# Editing a minibinder against UPF0179 protein Q4P10_01770

The target is UPF0179 protein Q4P10_01770 from Methanomassiliicoccales.

Target sequence: MVLITLVGKEQAQIGNRFYYIGPLTECRDCRLKGVCFNLEPGHKYEIVKLRDTEHDCELISEKVRVVEVAKVPTKALIPKKYAIEGSVITYDDIDCGRLGCKNYEYCHPIGLKKGAKKTVVNNIGKIDCPEFDNLVLVELD

Starting binder sequence: QYHLLQHLGGNPRYVFIIYRNMVENGYSSERLRLVLKYLRERFYYKSKLAREIYDEMVKLYEEAQ

Computed backbone of the complex, before any changes:
Amino acid sequence: MVLITLVGKEQAQIGNRFYYIGPLTECRDCRLKGVCFNLEPGHKYEIVKLRDTEHDCELISEKVRVVEVAKVPTKALIPKKYAIEGSVITYDDIDCGRLGCKNYEYCHPIGLKKGAKKTVVNNIGKIDCPEFDNLVLVELD
Amino acid sequence: QYHLLQHLGGNPRYVFIIYRNMVENGYSSERLRLVLKYLRERFYYKSKLAREIYDEMVKLYEEAQ
Repeated sequence: MVLITLVGKEQAQIGNRFYYIGPLTECRDCRLKGVCFNLEPGHKYEIVKLRDTEHDCELISEKVRVVEVAKVPTKALIPKKYAIEGSVITYDDIDCGRLGCKNYEYCHPIGLKKGAKKTVVNNIGKIDCPEFDNLVLVELD
Repeated sequence: QYHLLQHLGGNPRYVFIIYRNMVENGYSSERLRLVLKYLRERFYYKSKLAREIYDEMVKLYEEAQ
């Protein structure tokens, strides 16, 4: 299945990853909304192909370009004892506030709330964490 | 840029994650600076966590220069 959306022309580069934040109220009457509002809010997407079609977006005063995207699976840090591929877990937040940590986004994945039931799709493995030695990075679905 | 904050529900951690992603994806220095200017006016004063996060975003911006 091919997912398409519109991105600013400057950001239309294969390999760029972005978070889709959802529909904007100012765009509800825009004729392009069927393409702009085509993705799941809070999820990360990667541009995998550029198309030649461009449009003017009046709200950002920039040209936008049609791109094909793939959903980036949600990555999260969880305790190793729960990281069994195929299992269903109840997500619990990591209690860490180290903003400079390169893994910050995996301790606080956008849109993933405490108590959410998720399936462990892939166990990526242990990461370097200065605060905890029991965490592994997984992909959740 | 104002609409970004509205959709994030005011969660400072999400603002940080998205800003760092913008830095990592090579957004221009001017666009990154304008985002910080906007956040200084609308985000910085919302909580202690927002101030700490804003200060860290400024560091990310400066390091990318």

All structures and effects reported here rest on a model's prediction of the interface, not on measurement.

## Mutant 1: I18K and R31G

As a result of I18K and R31G, predicted affinity falls below that of the starting design, our first reference. Binder I18, in helix 2, lies against target Y19 and I110, while binder R31, in helix 3, only grazes target Q11. The mutant cannot be placed reliably on the target. Lysine brings a charge to a hydrophobic patch and glycine tends to destabilize helices, so either edit could be responsible. Neither is kept.

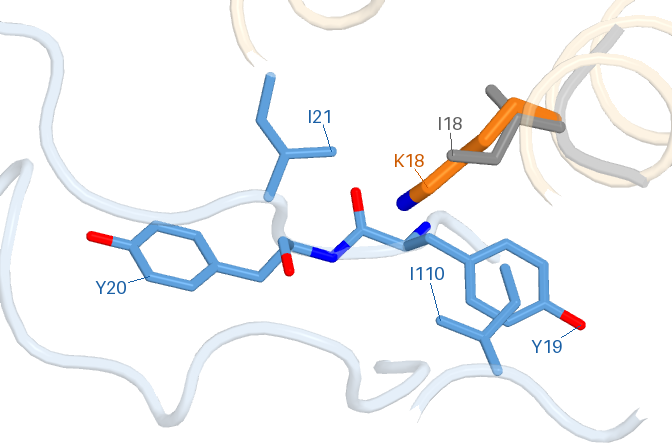
I18K overlaid on the reference pose near target Y19 and I110, with the old side chain gray, the new one orange and target residues blue. Only one of the repeated predictions is pictured each time, with dashes for its possible hydrogen bonds; the text counts only contacts that most of the models share.

## Mutant 2: R31N and E52M

Binding-wise, the R31N and E52M mutant is predicted to be impaired, and is dropped. In the reference, binder R31 brushes target Q11, and binder E52, in helix 4, has no lasting partner. The mutant's placement is uncertain, and such sparse contacts do not explain why.

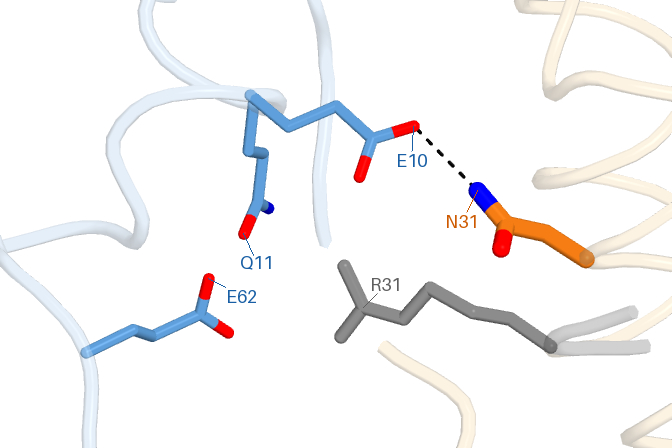
R31N beside target E10, Q11 and E62.

## Mutant 3: S28A and E56A

Computationally, the binder carrying S28A and E56A binds less favorably than the reference. Binder S28, in a loop, lightly touches target E10, and binder E56, in helix 4, rests on target L99. With both alanines, no dependable binding mode emerges. Shortening residue 56 may uncover the leucine, although the loop edit could also contribute. The reference stands.

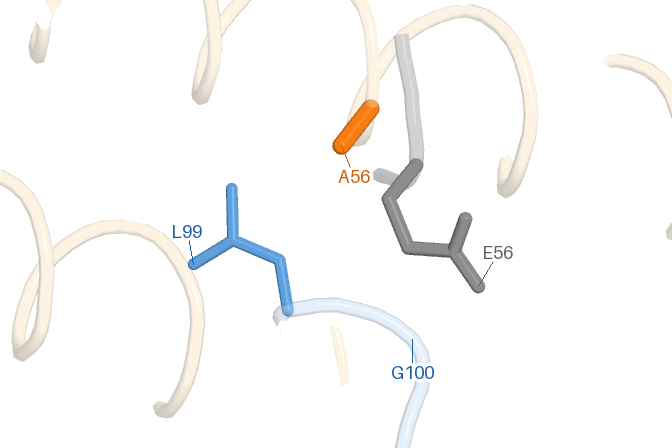
E56A next to target L99 and G100.

## Mutant 4: H3R and Y14R

With H3R and Y14R, predicted affinity toward the target declines. Binder H3, in helix 1, hardly reaches target I21, but binder Y14, in helix 2, covers target P109 and I110 and hydrogen-bonds to the G111 backbone. The mutant has no well-defined position. A flexible, charged arginine is plausibly a poor substitute for a ring on this nonpolar loop, but the edits are not separated. Both are discarded.

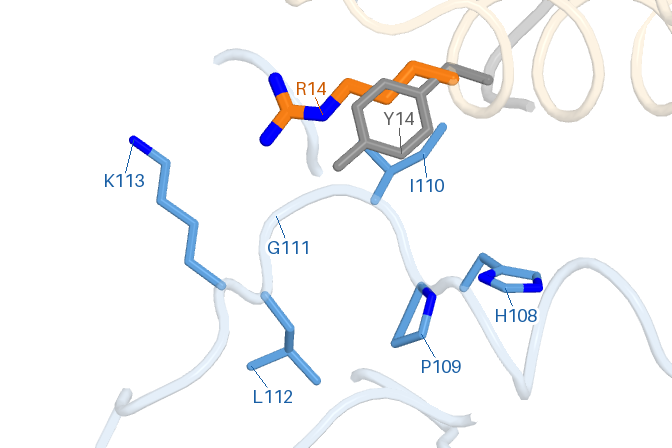
Y14R at the target segment from H108 to K113.

## Mutant 5: E56Y

In modelled binding, the E56Y mutant is improved. The binder's glutamate contacts only target L99, whereas the tyrosine lies across both L99 and G100. A broad aromatic ring probably suits a leucine and the exposed backbone of a glycine better than a carboxylate does. This single edit earns the credit, and the mutant becomes the reference.

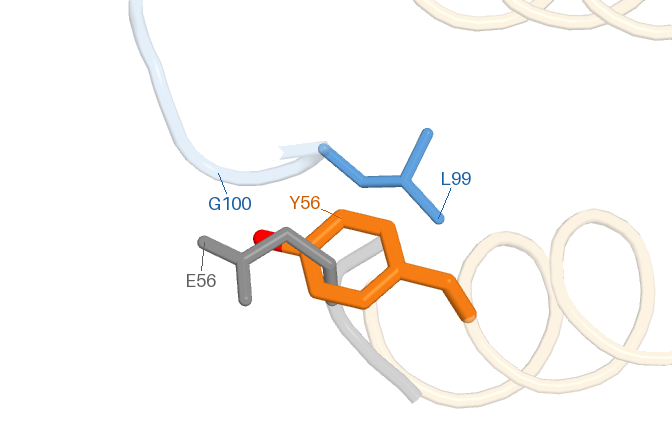
E56Y with target L99 and G100.

## Mutant 6: H7V and Y14V

The binder carrying H7V and Y14V is computed to bind less well than the reference. In binder helix 1, H7 meets target P23 and P41, while V7 meets target I21 instead. Binder V14 still reaches target I110 but gives up the P109 contact and the hydrogen bonds to the P109 and G111 backbones. Valine has neither tyrosine's reach nor its hydroxyl, a likely cost, though H7V may share the blame. Neither edit goes forward.

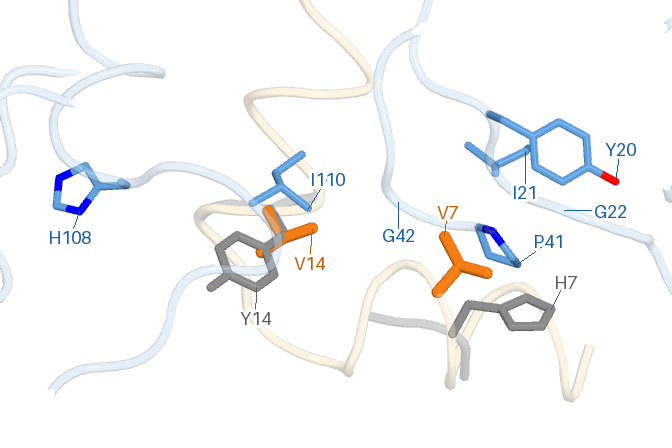
H7V and Y14V among target I21, P41, H108 and I110.

## Mutant 7: Q1F and R31Y

As a result of Q1F and R31Y, some predicted affinity is lost, so the reference stays. The binder's N-terminal Q1 skims target L24 and E26, and its R31 now leans on target I60. Neither new ring finds a stable partner, and binder Y14 also loses its packing and hydrogen bond with target P109. Aromatic bulk apparently offers little without a surface to lie on.

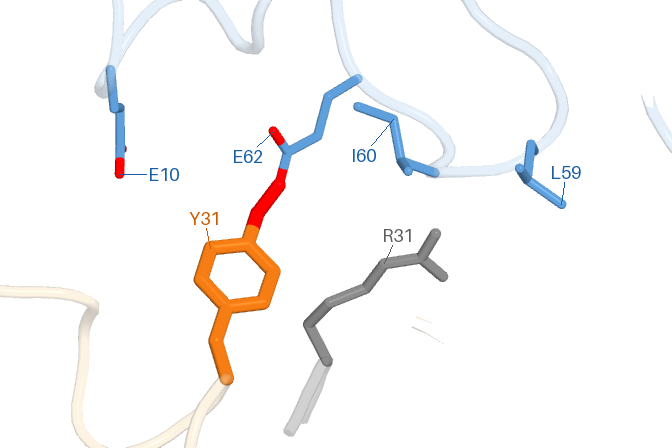
R31Y near target E10, L59, I60 and E62.

## Mutant 8: L4S and R13F

Binding-wise, the L4S and R13F mutant is predicted to be severely impaired. Binder L4, in helix 1, sits on target I21. Binder R13, in helix 2, runs along target Y104 and H108 and hydrogen-bonds to Y104. The mutant yields no trustworthy complex. Serine removes hydrophobic surface at one site while phenylalanine replaces a flexible cation at another, and either could matter. Both are rejected.

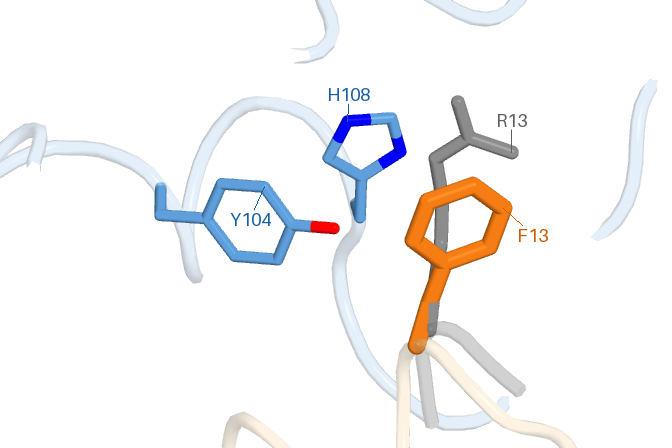
R13F beside target Y104 and H108.

## Mutant 9: R13K

Computationally, the binder carrying R13K binds comparably to the reference. Lysine preserves the packing against target Y104 and H108 but not the hydrogen bond to Y104. That bond therefore seems dispensable when a long, positively charged side chain still lines the two rings. With no gain, the reference keeps R13.

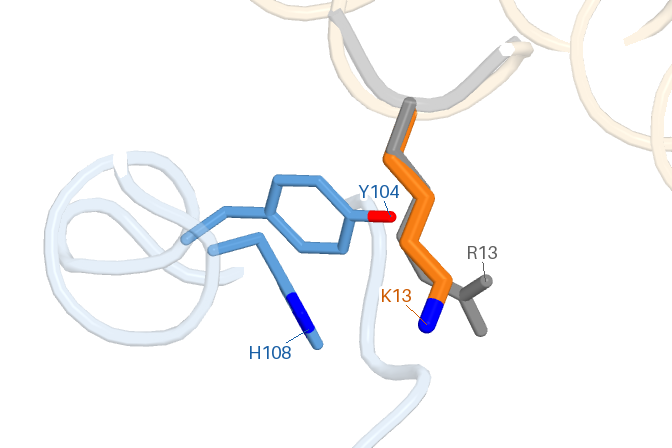
R13K beside target Y104 and H108.

## Mutant 10: Q1H and Y14V

Following Q1H and Y14V, expected affinity drops, and the pair is set aside. Binder Q1 has only glancing contact with target L24 and E26, whereas binder Y14 engages target P109, I110 and G111. The mutant's docking is unresolved. Both mutants containing Y14V fare worse, which suggests that the tyrosine matters, although each carries a second edit.

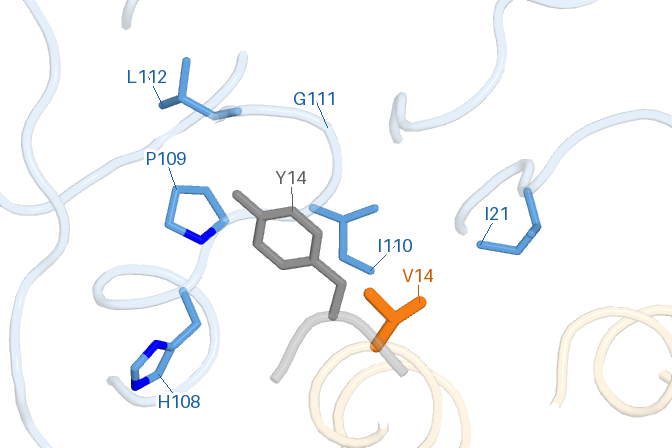
Y14V near target P109, I110 and G111.

## Mutant 11: L4M and H7F

In predicted binding, the L4M and H7F mutant is essentially unchanged. Binder M4 lets go of target I21, which L4 contacts. Meanwhile, binder residue 7 shifts from target P23 and P41 to I21 and P41. The phenylalanine may make up for the methionine by keeping this hydrophobic spot covered. Neither edit is adopted.

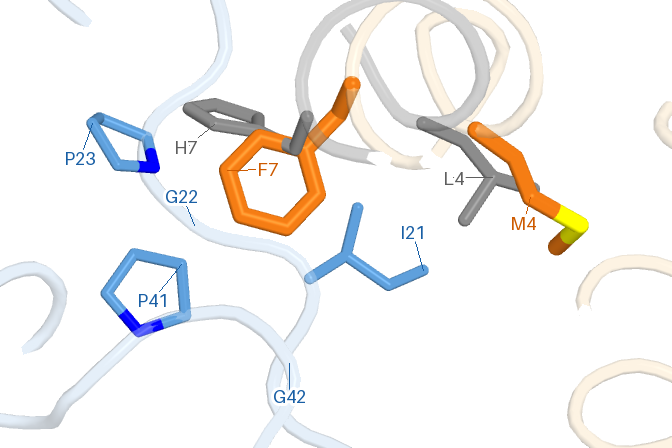
L4M and H7F around target I21, P23 and P41.

## Mutant 12: R20K and I53M

The binder carrying R20K and I53M is modelled as binding less favorably than the reference, which is retained. In helix 2, binder K20 hydrogen-bonds to the target C101 backbone just as R20 does. In helix 4, binder M53 keeps the contact I53 makes with target L99. Farther off, binder Y14 loses its hold on target P109, but the contacts at the edited sites do not explain the decline.

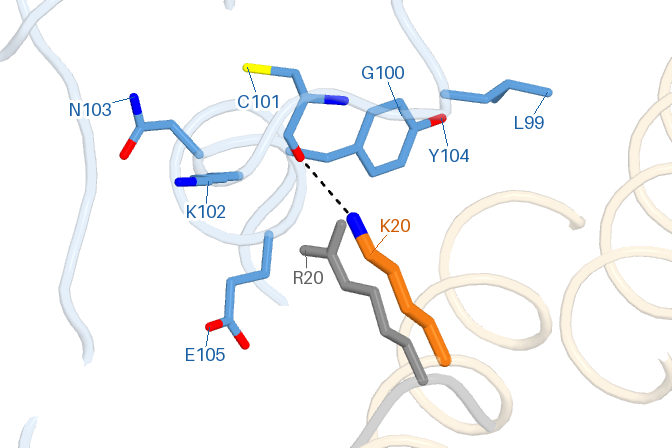
R20K along the target stretch from L99 to E105.

## Mutant 13: L4F and Y27E

As a result of L4F and Y27E, predicted affinity is gained. Binder F4 keeps the leucine's contact with target I21 and extends to P41. In the binder's loop, E27 only grazes target Q11, against which Y27 rests. Wider hydrophobic coverage by F4 is a plausible cause, but neither edit is tested alone. Binder Y14 again parts from target P109, so that loss need not be harmful. Both edits join E56Y in the new reference.

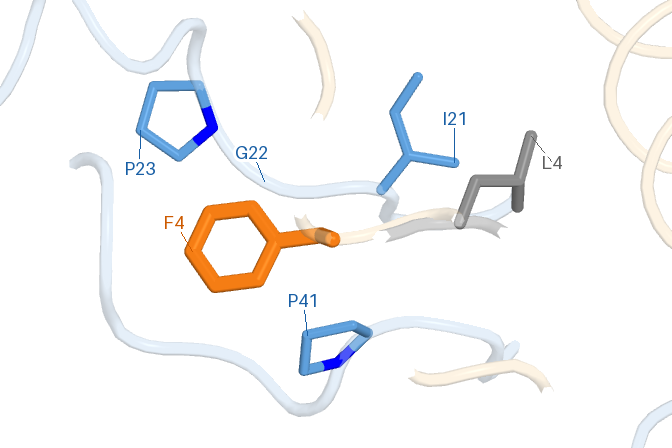
L4F near target I21 and P41, with the previous binder overlaid on the new pose.

## Mutant 14: I17H

Binding-wise, the I17H mutant is predicted to be greatly impaired. Binder I17, in the middle of helix 2, nestles among target Y19, Y104, E105, H108 and I110. With histidine there, the binder has no convincing placement. This ring-lined pocket probably needs a compact hydrophobic side chain and accommodates a flat, polar imidazole poorly. I17 stays.

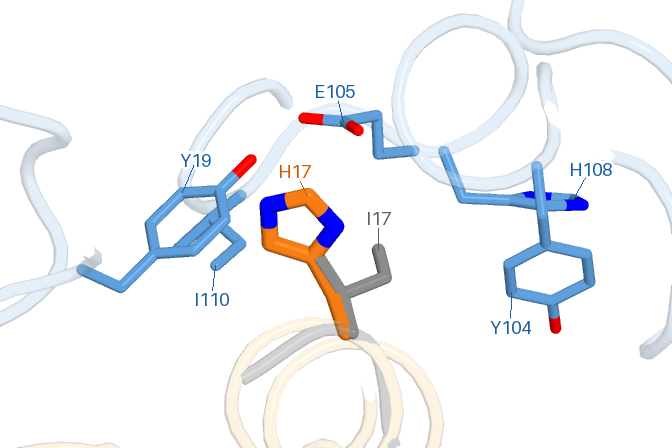
I17H overlaid on the reference pose among target Y19, Y104, E105, H108 and I110.

## Mutant 15: H3Q

Computationally, the binder carrying H3Q binds less well than the reference. Binder H3 now rests on target T25, while glutamine forms no persistent contact. Target Q11 also trades a hydrogen bond with the binder's G26 backbone for one with binder E27. The histidine may help seat helix 1 in this arrangement, and it is retained.

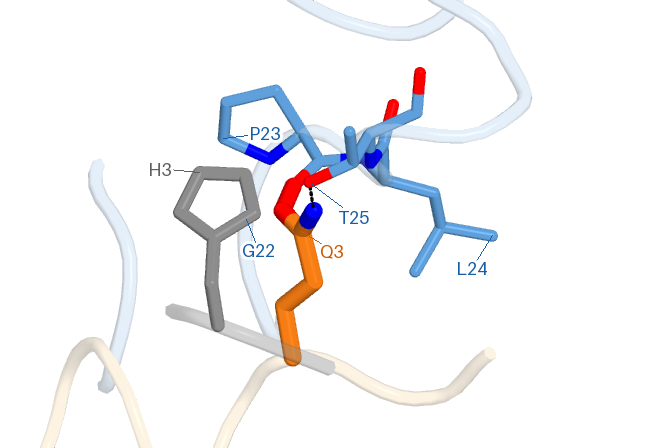
H3Q beside target G22, P23, L24 and T25.

## Mutant 16: N21H

With N21H, modelled affinity decreases. Binder N21, in helix 2, lies against target Y19 and hydrogen-bonds to the backbones of target R17 and Y19. Histidine maintains none of this. Binder F4 also loses target P41, and binder G26 its bond to target Q11. A small amide likely fits this strand's backbone in a way the bulkier ring cannot, and the edit is dropped.

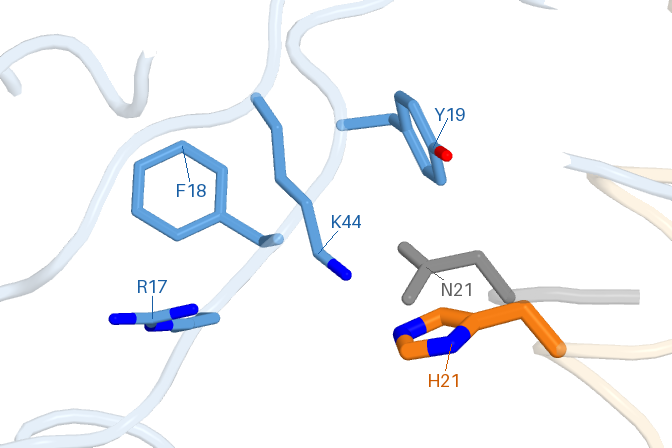
N21H near target R17, F18, Y19 and K44.

## Mutant 17: Q1V

In computed binding, the Q1V mutant is much weaker. Binder Q1 now shares a backbone-to-backbone hydrogen bond with target T25. With valine, the binder shifts and residue 1 merely brushes target Q11. Binder Y2, H3 and F4 lose target L24, T25 and P41, respectively. The cost probably reflects this wider displacement, though the contacts do not show why a side-chain edit disrupts a backbone bond. Q1 is kept.

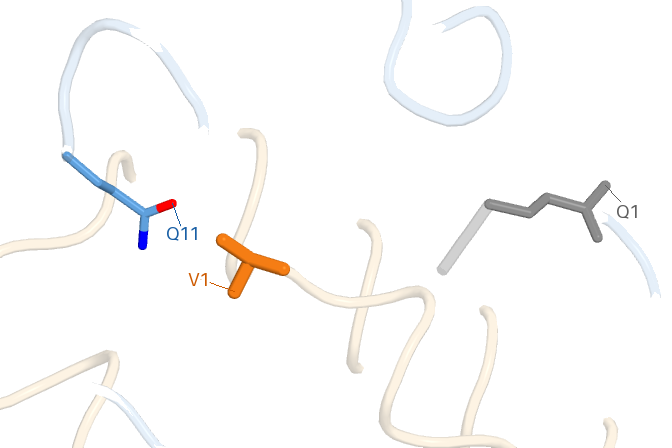
Q1V near target Q11, with the previous binder overlaid on the new pose.

## Mutant 18: E30K and L39F

The binder carrying E30K and L39F is predicted to bind more favorably than the reference. Both edits lie in helix 3. Binder E30 has no regular partner, but K30 lies along target L59 and hydrogen-bonds to its backbone. Binder residue 39 makes no sustained contact before or after. Lysine's hydrocarbon stem and terminal donor seem suited to this loop, although an indirect effect of F39 is possible.

Elsewhere, binder M22, S28 and L34 gain contacts with target I21, I60 and E26, respectively. Binder H3 leaves target T25, and binder N21 and G26 lose their hydrogen bonds to target R17 and Q11, so those interactions appear exchangeable. Both edits enter the reference.

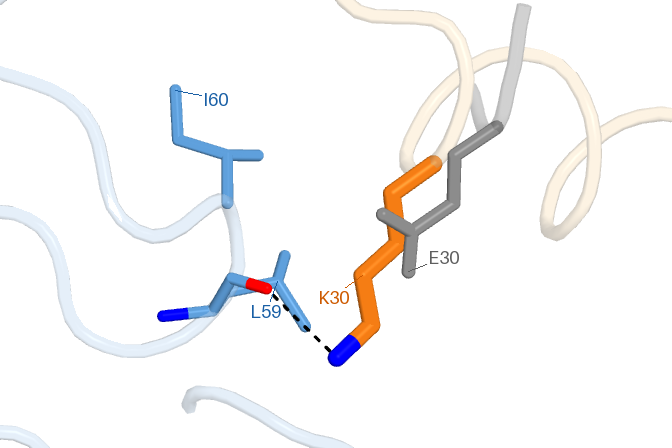
E30K beside target L59 and I60.

## Mutant 19: N25Y and Y56K

As a result of N25Y and Y56K, predicted affinity falls sharply. Binder N25, in helix 2, hydrogen-bonds to the target R17 backbone, and binder Y56 covers target L99. The mutant cannot be positioned with any certainty. Tyrosine may crowd the strand, while lysine replaces a ring already seen to help with a charge. Their shares are unknown, and neither is kept.

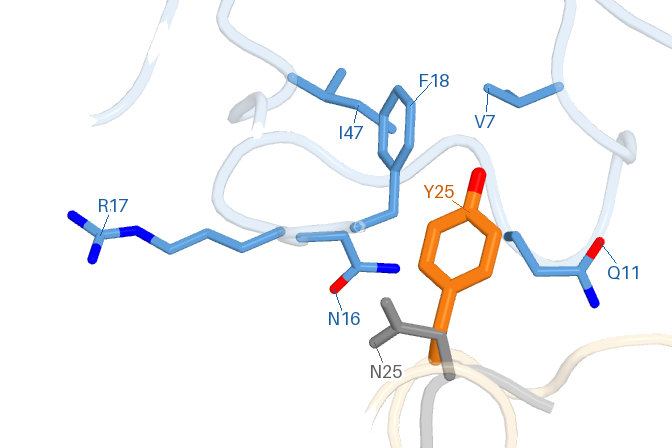
N25Y near target Q11, N16, R17 and F18.

## The design with L4F, Y27E, E30K, L39F and E56Y

The best design overall is mutant 18. Its interface is modelled with confidence, and its predicted binding is far better than that of the starting design.

Final binder sequence: QYHFLQHLGGNPRYVFIIYRNMVENGESSKRLRLVLKYFRERFYYKSKLAREIYDYMVKLYEEAQ

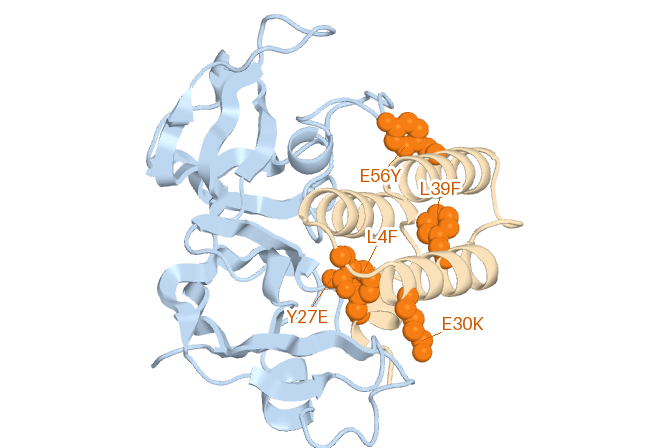
The final complex, with the target pale blue, the binder pale orange and side chains that differ from the start as orange spheres.

## What this target wants from a binder

The predictions favor an interface built on binder helix 2. Its center needs an aliphatic I17 among target Y19, Y104, H108 and I110, with a small amide at binder N21 facing the target's strand backbone. Binder position 13 accepts arginine or lysine. Paired edits suggest, less firmly, keeping the binder's aromatic Y14, hydrophobic I18 and hydrogen-bonding N25.

Around that helix, the predictions favor tyrosine at binder position 56, over target L99. They also favor binder F4 on target I21 and binder K30 at target L59, as introduced alongside Y27E and L39F, respectively.

They disfavor histidine at binder positions 17 and 21, and the N-terminal edits Q1V and H3Q. Charged side chains at binder positions 14, 18 and 56, or small ones at 4, 14 and 56, also appear best avoided, since these positions face nonpolar parts of the target.